# Fitting a nanobody to a Staphylococcus hydrolase

A surface rich in lysine, aspartate and asparagine is already well served by water, so a binder must repay the cost of drying it with close packing and well-aimed polar contacts. This site, on an SGNH/GDSL hydrolase family protein from Staphylococcus, poses that problem across helices and loops that mix such residues with aromatic and aliphatic ones. Nothing here is measured in a laboratory: all structures and binding effects are computed predictions.

Target sequence, possibly one domain of the protein: MKKNYYDLLICQLSTNDSRFKKALGEISLDYDLENFNIETTIGAMEYIISYAKNTWNTPVLFYTCIRKSDPYYEHLINVLYKLKDKWDIEILDVWNNPEANELKKYDNTLFADDAHPTLKGYRYVYFPLFKEKIKCIFS

Starting nanobody: QVQLQESGGGLVQAGGSLRLSCAASGSTFNGYPYGWYRQAPGKQRELVAVINKKYKNYADSVKGRFTISRDNAKNTVYLQMDSLRPEDTAVYYCNAKPIKAPRLQYWGQGTQVTVSS

Co-folded model of the target and the binder:
Amino acid sequence: MKKNYYDLLICQLSTNDSRFKKALGEISLDYDLENFNIETTIGAMEYIISYAKNTWNTPVLFYTCIRKSDPYYEHLINVLYKLKDKWDIEILDVWNNPEANELKKYDNTLFADDAHPTLKGYRYVYFPLFKEKIKCIFS
Amino acid sequence: QVQLQESGGGLVQAGGSLRLSCAASGSTFNGYPYGWYRQAPGKQRELVAVINKKYKNYADSVKGRFTISRDNAKNTVYLQMDSLRPEDTAVYYCNAKPIKAPRLQYWGQGTQVTVSS
């Protein structure tokens, strides 16, 4: 009988905390679940990672999204790569994907605005990237 | 279970250097983050540095002066301590902390570092 409750936890890297003025925080020195400051964006990310690994023994995948240039989001992506080094999480970095950005630049039917894909955007930009990443995680 | 043994402590003048070693033995050396803690007389034990694979982090009080490293072939974690100050005087402890169970920790016996002015 399997001990895992879930095969993969998928989290979107979001900027909503900035719009609600939540403090960014810092990567904790510790790995202890009780020491992460969940009042901060980074502390909450570490809590989620630690909880998934400690409670479910579940891999965690964070994905980034194509959106307009945003230094705050770029900083969060840099933090995410440091968390990959600390926790061995998986990252699907759509923000920095050259093919995805080329498609957005030259096909205006893929996105409804700076950030929101249409049905075609999901089908032709995001779905192929997720399919390949999930295959790599479980191969 | 992991067993930890620190060495390399001693007496050094301010501005000097020491390298601490933490030899690990047991069934699973490579599966854990390792850390160095220190405890000065009358103070609480504090985290100084942590390492997991290539990831390293340091307390603000030692950044730029201390360097943590590991040698997986020797099952050993090091703390290189440069530009030592009298306030670095403490017993230094090696710690191993499984990612899956961070409340479960393994500790060495400690090594004394004394920095004279």

Numbering runs sequentially along each chain and follows no antibody scheme. Each candidate is made from, and compared with, the template, meaning the best design so far. The starting nanobody, our first template, has no reliably modelled binding position.

## R103Y

The binder's Arg103, in CDR3, has no contacts that can yet be assigned. What happens when an aromatic ring replaces its positive charge?

Result: The candidate is inferior by the score and is dropped. Its placement is still uncertain, so contacts cannot explain the decline.

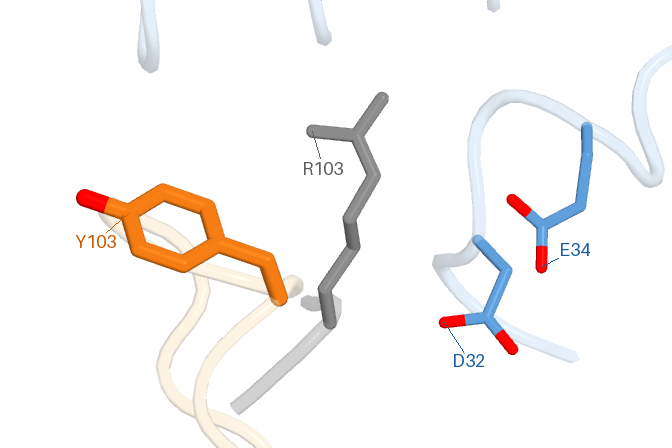
R103Y near target Asp32 and Glu34, with the old side chain in gray, the new one in orange and target residues in blue. Dashes in these pictures mark polar contacts in a single prediction; the text goes by what most predictions agree on, which may be fewer bonds.

## I99K

The binder's Ile99, also in CDR3, likewise has no known partner. How does a flexible, charged lysine compare with this branched hydrocarbon?

Result: Predicted affinity falls, and the template stays. No dependable binding geometry emerges to show why.

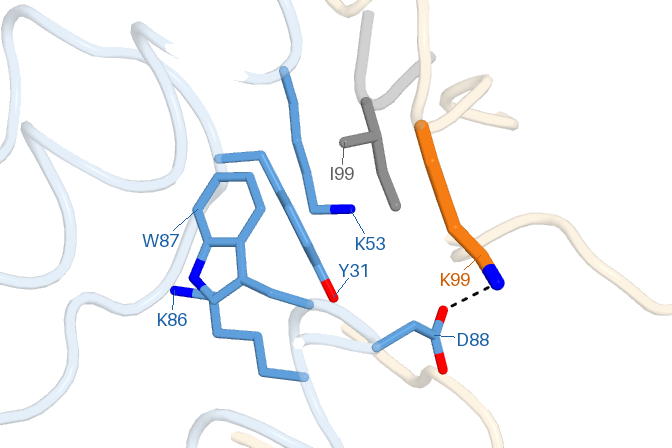
I99K with target Tyr31, Lys53, Lys86, Trp87 and Asp88.

## P33V

The binder's Pro33 constrains the CDR1 backbone, and its contacts are unknown. What does valine do here?

Result: P33V outperforms the template in silico and is carried forward. The nanobody now takes a defined position, with Val33 against target Tyr31. Valine's methyl groups probably suit the aromatic ring, though releasing proline's backbone constraint may also help.

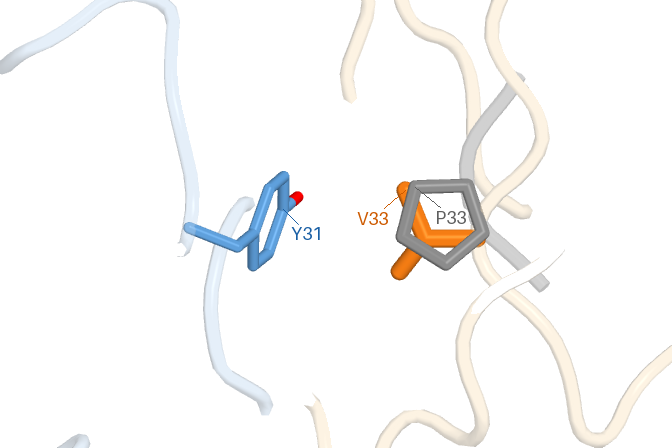
P33V beside target Tyr31.

## N52Q

In CDR2, the binder's Asn52 hydrogen-bonds to target Tyr31 and to the backbone of target Asp85 and Lys86. What follows from lengthening it by one methylene?

Result: Predicted affinity falls sharply, so Asn52 stays. The model can no longer place the nanobody reliably. Backbone partners have little freedom to move, and glutamine's amide probably overshoots them.

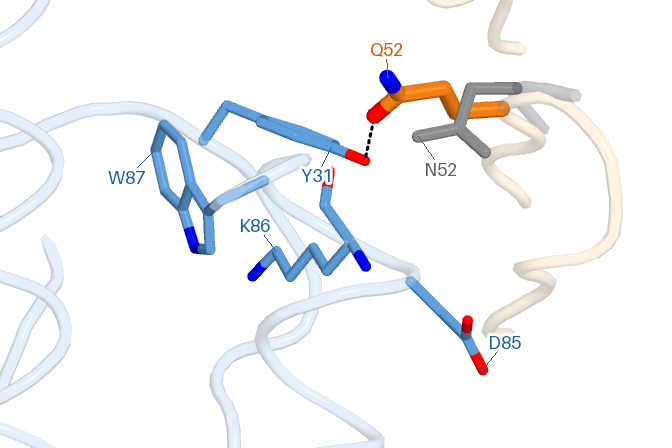
N52Q among target Tyr31, Asp85, Lys86 and Trp87.

## N52H

Histidine can also donate and accept hydrogen bonds. How does it fare in place of the binder's Asn52, between target Tyr31 and the Asp85–Lys86 backbone?

Result: The edit is predicted to be strongly deleterious and is discarded. Again there is no settled arrangement. Both replacements are polar but larger, which suggests that asparagine's size and geometry matter.

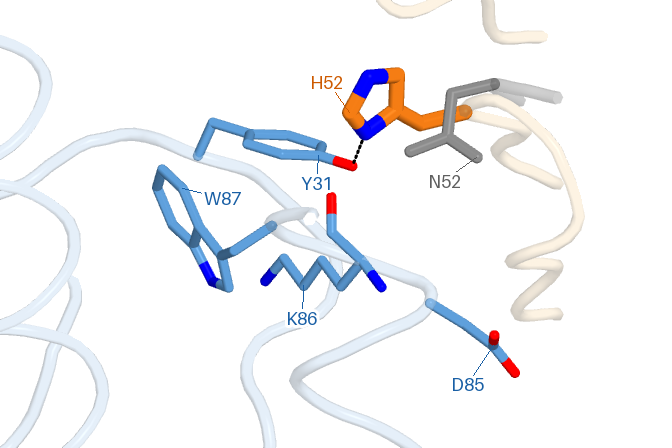
N52H among target Tyr31, Asp85, Lys86 and Trp87.

## R103K

The binder's Arg103 now rests against target Asn54 and hydrogen-bonds to it through the backbone. What is the effect of lysine, which keeps the charge?

Result: R103K is predicted to be about neutral, and the template is unchanged. Lys103 makes both contacts, so neither appears to need arginine's guanidinium group.

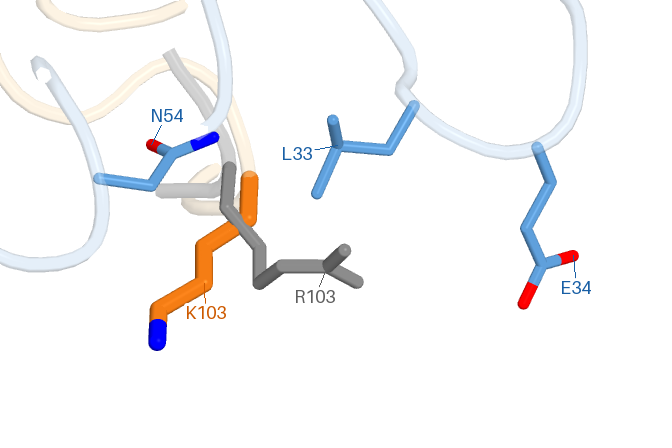
R103K with target Leu33, Glu34 and Asn54.

## Y55R

The binder's Tyr55, in CDR2, lies against target Asp85 and Lys86. How does arginine perform next to this acid and base?

Result: The candidate underperforms badly in silico and is set aside. Its position on the target becomes uncertain. Arginine could in principle pair with Asp85, but it brings positive charge near Lys86 and probably packs less well than the ring.

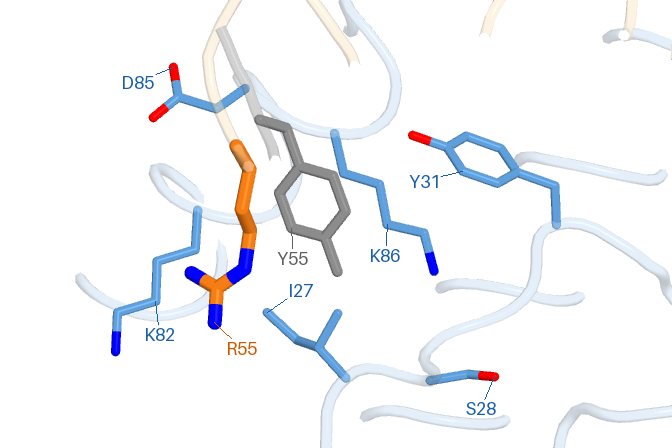
Y55R, laid onto the earlier design's pose, with target Tyr31, Lys82, Asp85 and Lys86.

## I99T

In the template, the binder's Ile99 leans on target Trp87. Threonine is similarly branched, but smaller and hydroxylated. What does the exchange do?

Result: I99T is far inferior by the score and is not kept. No trustworthy binding position remains. A short, polar side chain probably covers the indole poorly.

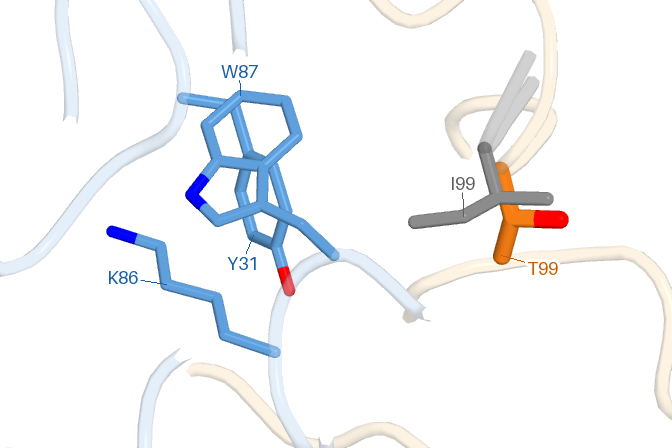
I99T with target Tyr31, Lys86 and Trp87.

## I99V

Valine is nonpolar, with one carbon fewer than isoleucine. How does it compare with the binder's Ile99 against target Trp87?

Result: Predicted affinity falls, though less than with threonine, and Ile99 remains. Val99 makes no lasting contact with the target. The position seems to need both hydrophobicity and reach, which also fits the earlier decline with lysine.

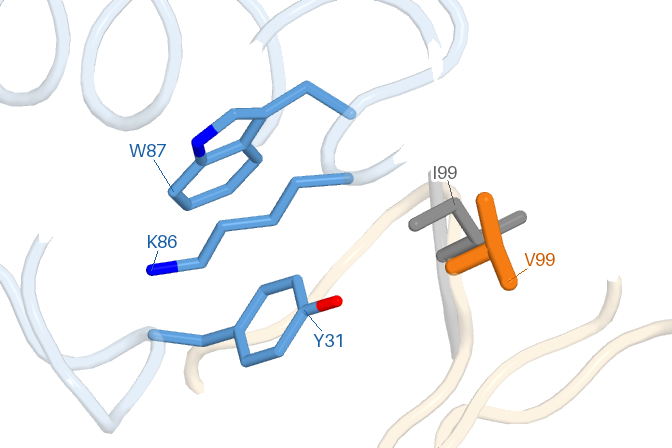
I99V with target Tyr31, Lys86 and Trp87.

## K97N

The binder's Lys97, in CDR3, only grazes target Tyr31 and Asp32. What happens with a shorter, uncharged asparagine?

Result: The candidate is much inferior by the score, so Lys97 stays. The nanobody loses its defined placement, and such faint contacts do not explain so large an effect. Lysine may attract Asp32 from a distance or support the shape of CDR3.

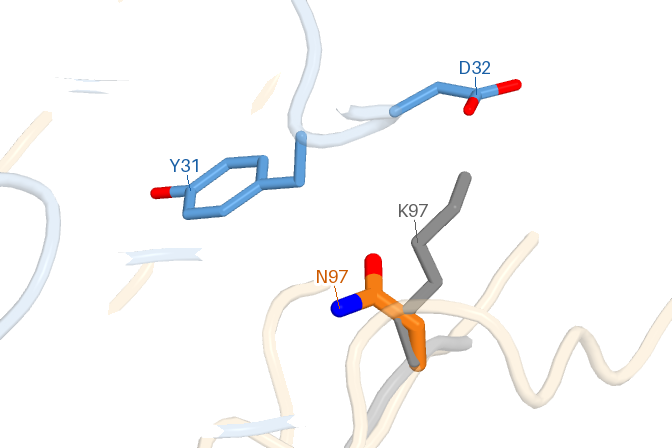
K97N near target Tyr31 and Asp32.

## P102G and R103V

The binder's Pro102 touches target Asn54 and Trp87, while Arg103 has its packing and backbone hydrogen bond with Asn54. How do glycine and valine fare together in this stretch of CDR3?

Result: Together they are predicted to be highly deleterious, and neither is kept. The complex is no longer modelled with confidence. Glycine removes a packing surface and may loosen the loop, but the two edits cannot be judged separately.

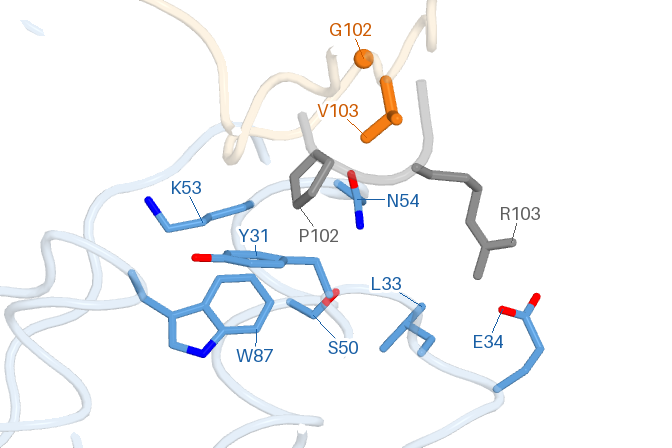
P102G and R103V, laid onto the earlier design's pose, with target Tyr31, Lys53, Asn54 and Trp87.

## K54S and R103I

The binder's Lys54, in CDR2, sits against target Asp85, and Arg103 contacts target Asn54 as before. What comes of trading both positive charges for serine and isoleucine, respectively?

Result: The candidate is superior by the score, and both edits join the template. Ser54 still touches target Asp85, and Ile103 keeps both contacts with target Asn54. Elsewhere, the binder's Ile99 gains a backbone hydrogen bond to target Lys53, while its Asn52 loses the bond to target Tyr31. The nanobody may have reseated slightly. Neither edit can be credited alone, but the contacts at these positions apparently need no positive charge.

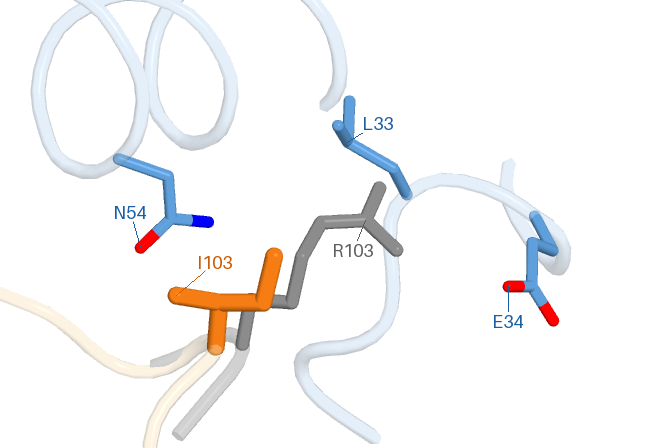
R103I with target Leu33, Glu34 and Asn54.

## Y55Q

The binder's Tyr55 still packs against target Asp85 and Lys86. How does a neutral, polar glutamine perform there?

Result: Predicted affinity falls steeply, and the edit is rejected. The binding position is again unresolved. Since an uncharged replacement also fares poorly, the missing ring is a likelier cause than charge alone.

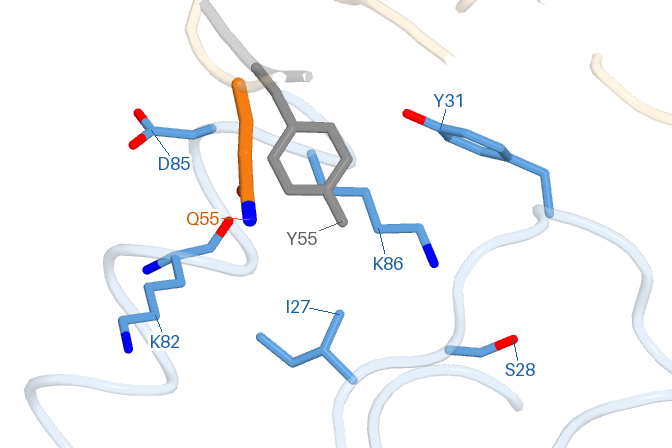
Y55Q, laid onto the earlier design's pose, with target Tyr31, Lys82, Asp85 and Lys86.

## V33L and Y55E

The binder's Val33 meets target Tyr31, and Tyr55 covers target Asp85 and Lys86. What do a larger leucine and an acidic glutamate do in their places?

Result: This candidate underperforms by a wide margin in silico, and the template stands. It has no reliable placement. Losing tyrosine could account for this, as with arginine and glutamine, so leucine's own effect is unknown.

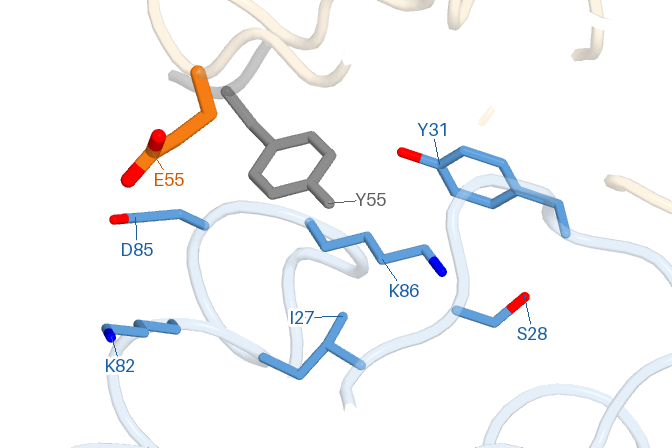
Y55E, laid onto the earlier design's pose, with target Tyr31, Lys82, Asp85 and Lys86.

## S54D

The binder's Ser54 touches target Asp85. What happens when it, too, becomes aspartate?

Result: S54D is predicted to be beneficial and is adopted. Asp54 has no persistent target contact, but its neighbours gain several. The binder's Val50 packs against target Tyr31, its Asn52 hydrogen-bonds to target Asp88, and its Lys53 forms a salt bridge with that same aspartate. The benefit is probably indirect: turning away from a like charge may shift CDR2 into a better fit.

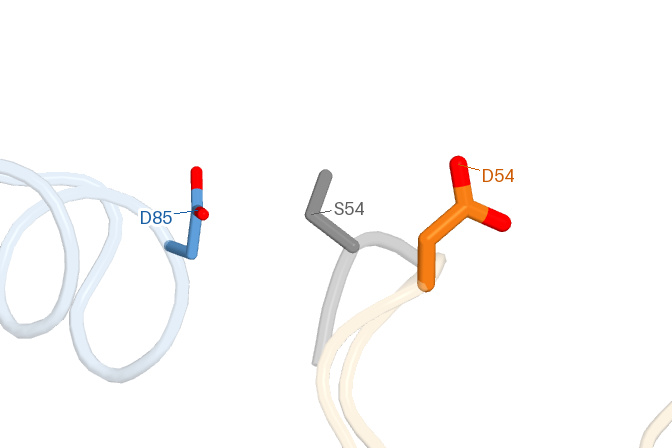
S54D near target Asp85.

## The best design

The best design carries P33V, R103I and K54D, the last reached by way of serine. It is far superior to the start by the score, and its interface is predicted with confidence.

Final nanobody: QVQLQESGGGLVQAGGSLRLSCAASGSTFNGYVYGWYRQAPGKQRELVAVINKDYKNYADSVKGRFTISRDNAKNTVYLQMDSLRPEDTAVYYCNAKPIKAPILQYWGQGTQVTVSS

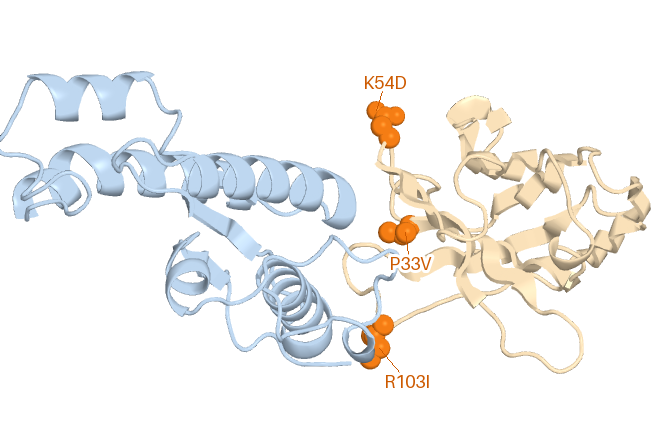
The whole final complex, with the target in pale blue, the binder in pale orange and side chains that differ from the start as orange spheres.

## What the predictions favor

On the target's Leu29–Tyr31 loop, the predictions favor compact, nonpolar packing, with binder Val33 and Val50 against Tyr31. Binder Leu47, in the framework, touches target Leu29 and Asp30, and binder Asn57 also meets Leu29, although positions 47, 50 and 57 are untested.

Along target Asp85–Asp88, they favor a short amide at binder position 52 for hydrogen bonding and an aromatic ring at 55 over Asp85 and Lys86. Binder Lys53 supplies a positive partner for Asp88, while aspartate at 54 appears to help indirectly.

In CDR3, they favor isoleucine at 99, which reaches target Trp87 and Asp88 and makes a backbone hydrogen bond to target Lys53. Binder Pro102 packs against target Lys53 and Asn54. Position 103 holds its backbone bond to Asn54 with arginine, lysine or isoleucine.

The edits to avoid, on these predictions, are enlarging the binder's Asn52, removing the ring of Tyr55, making Ile99 shorter or polar, and replacing Lys97 with asparagine. Tyrosine at 103, tried only in the starting design, and the pairing of Gly102 with Val103 are also disfavored.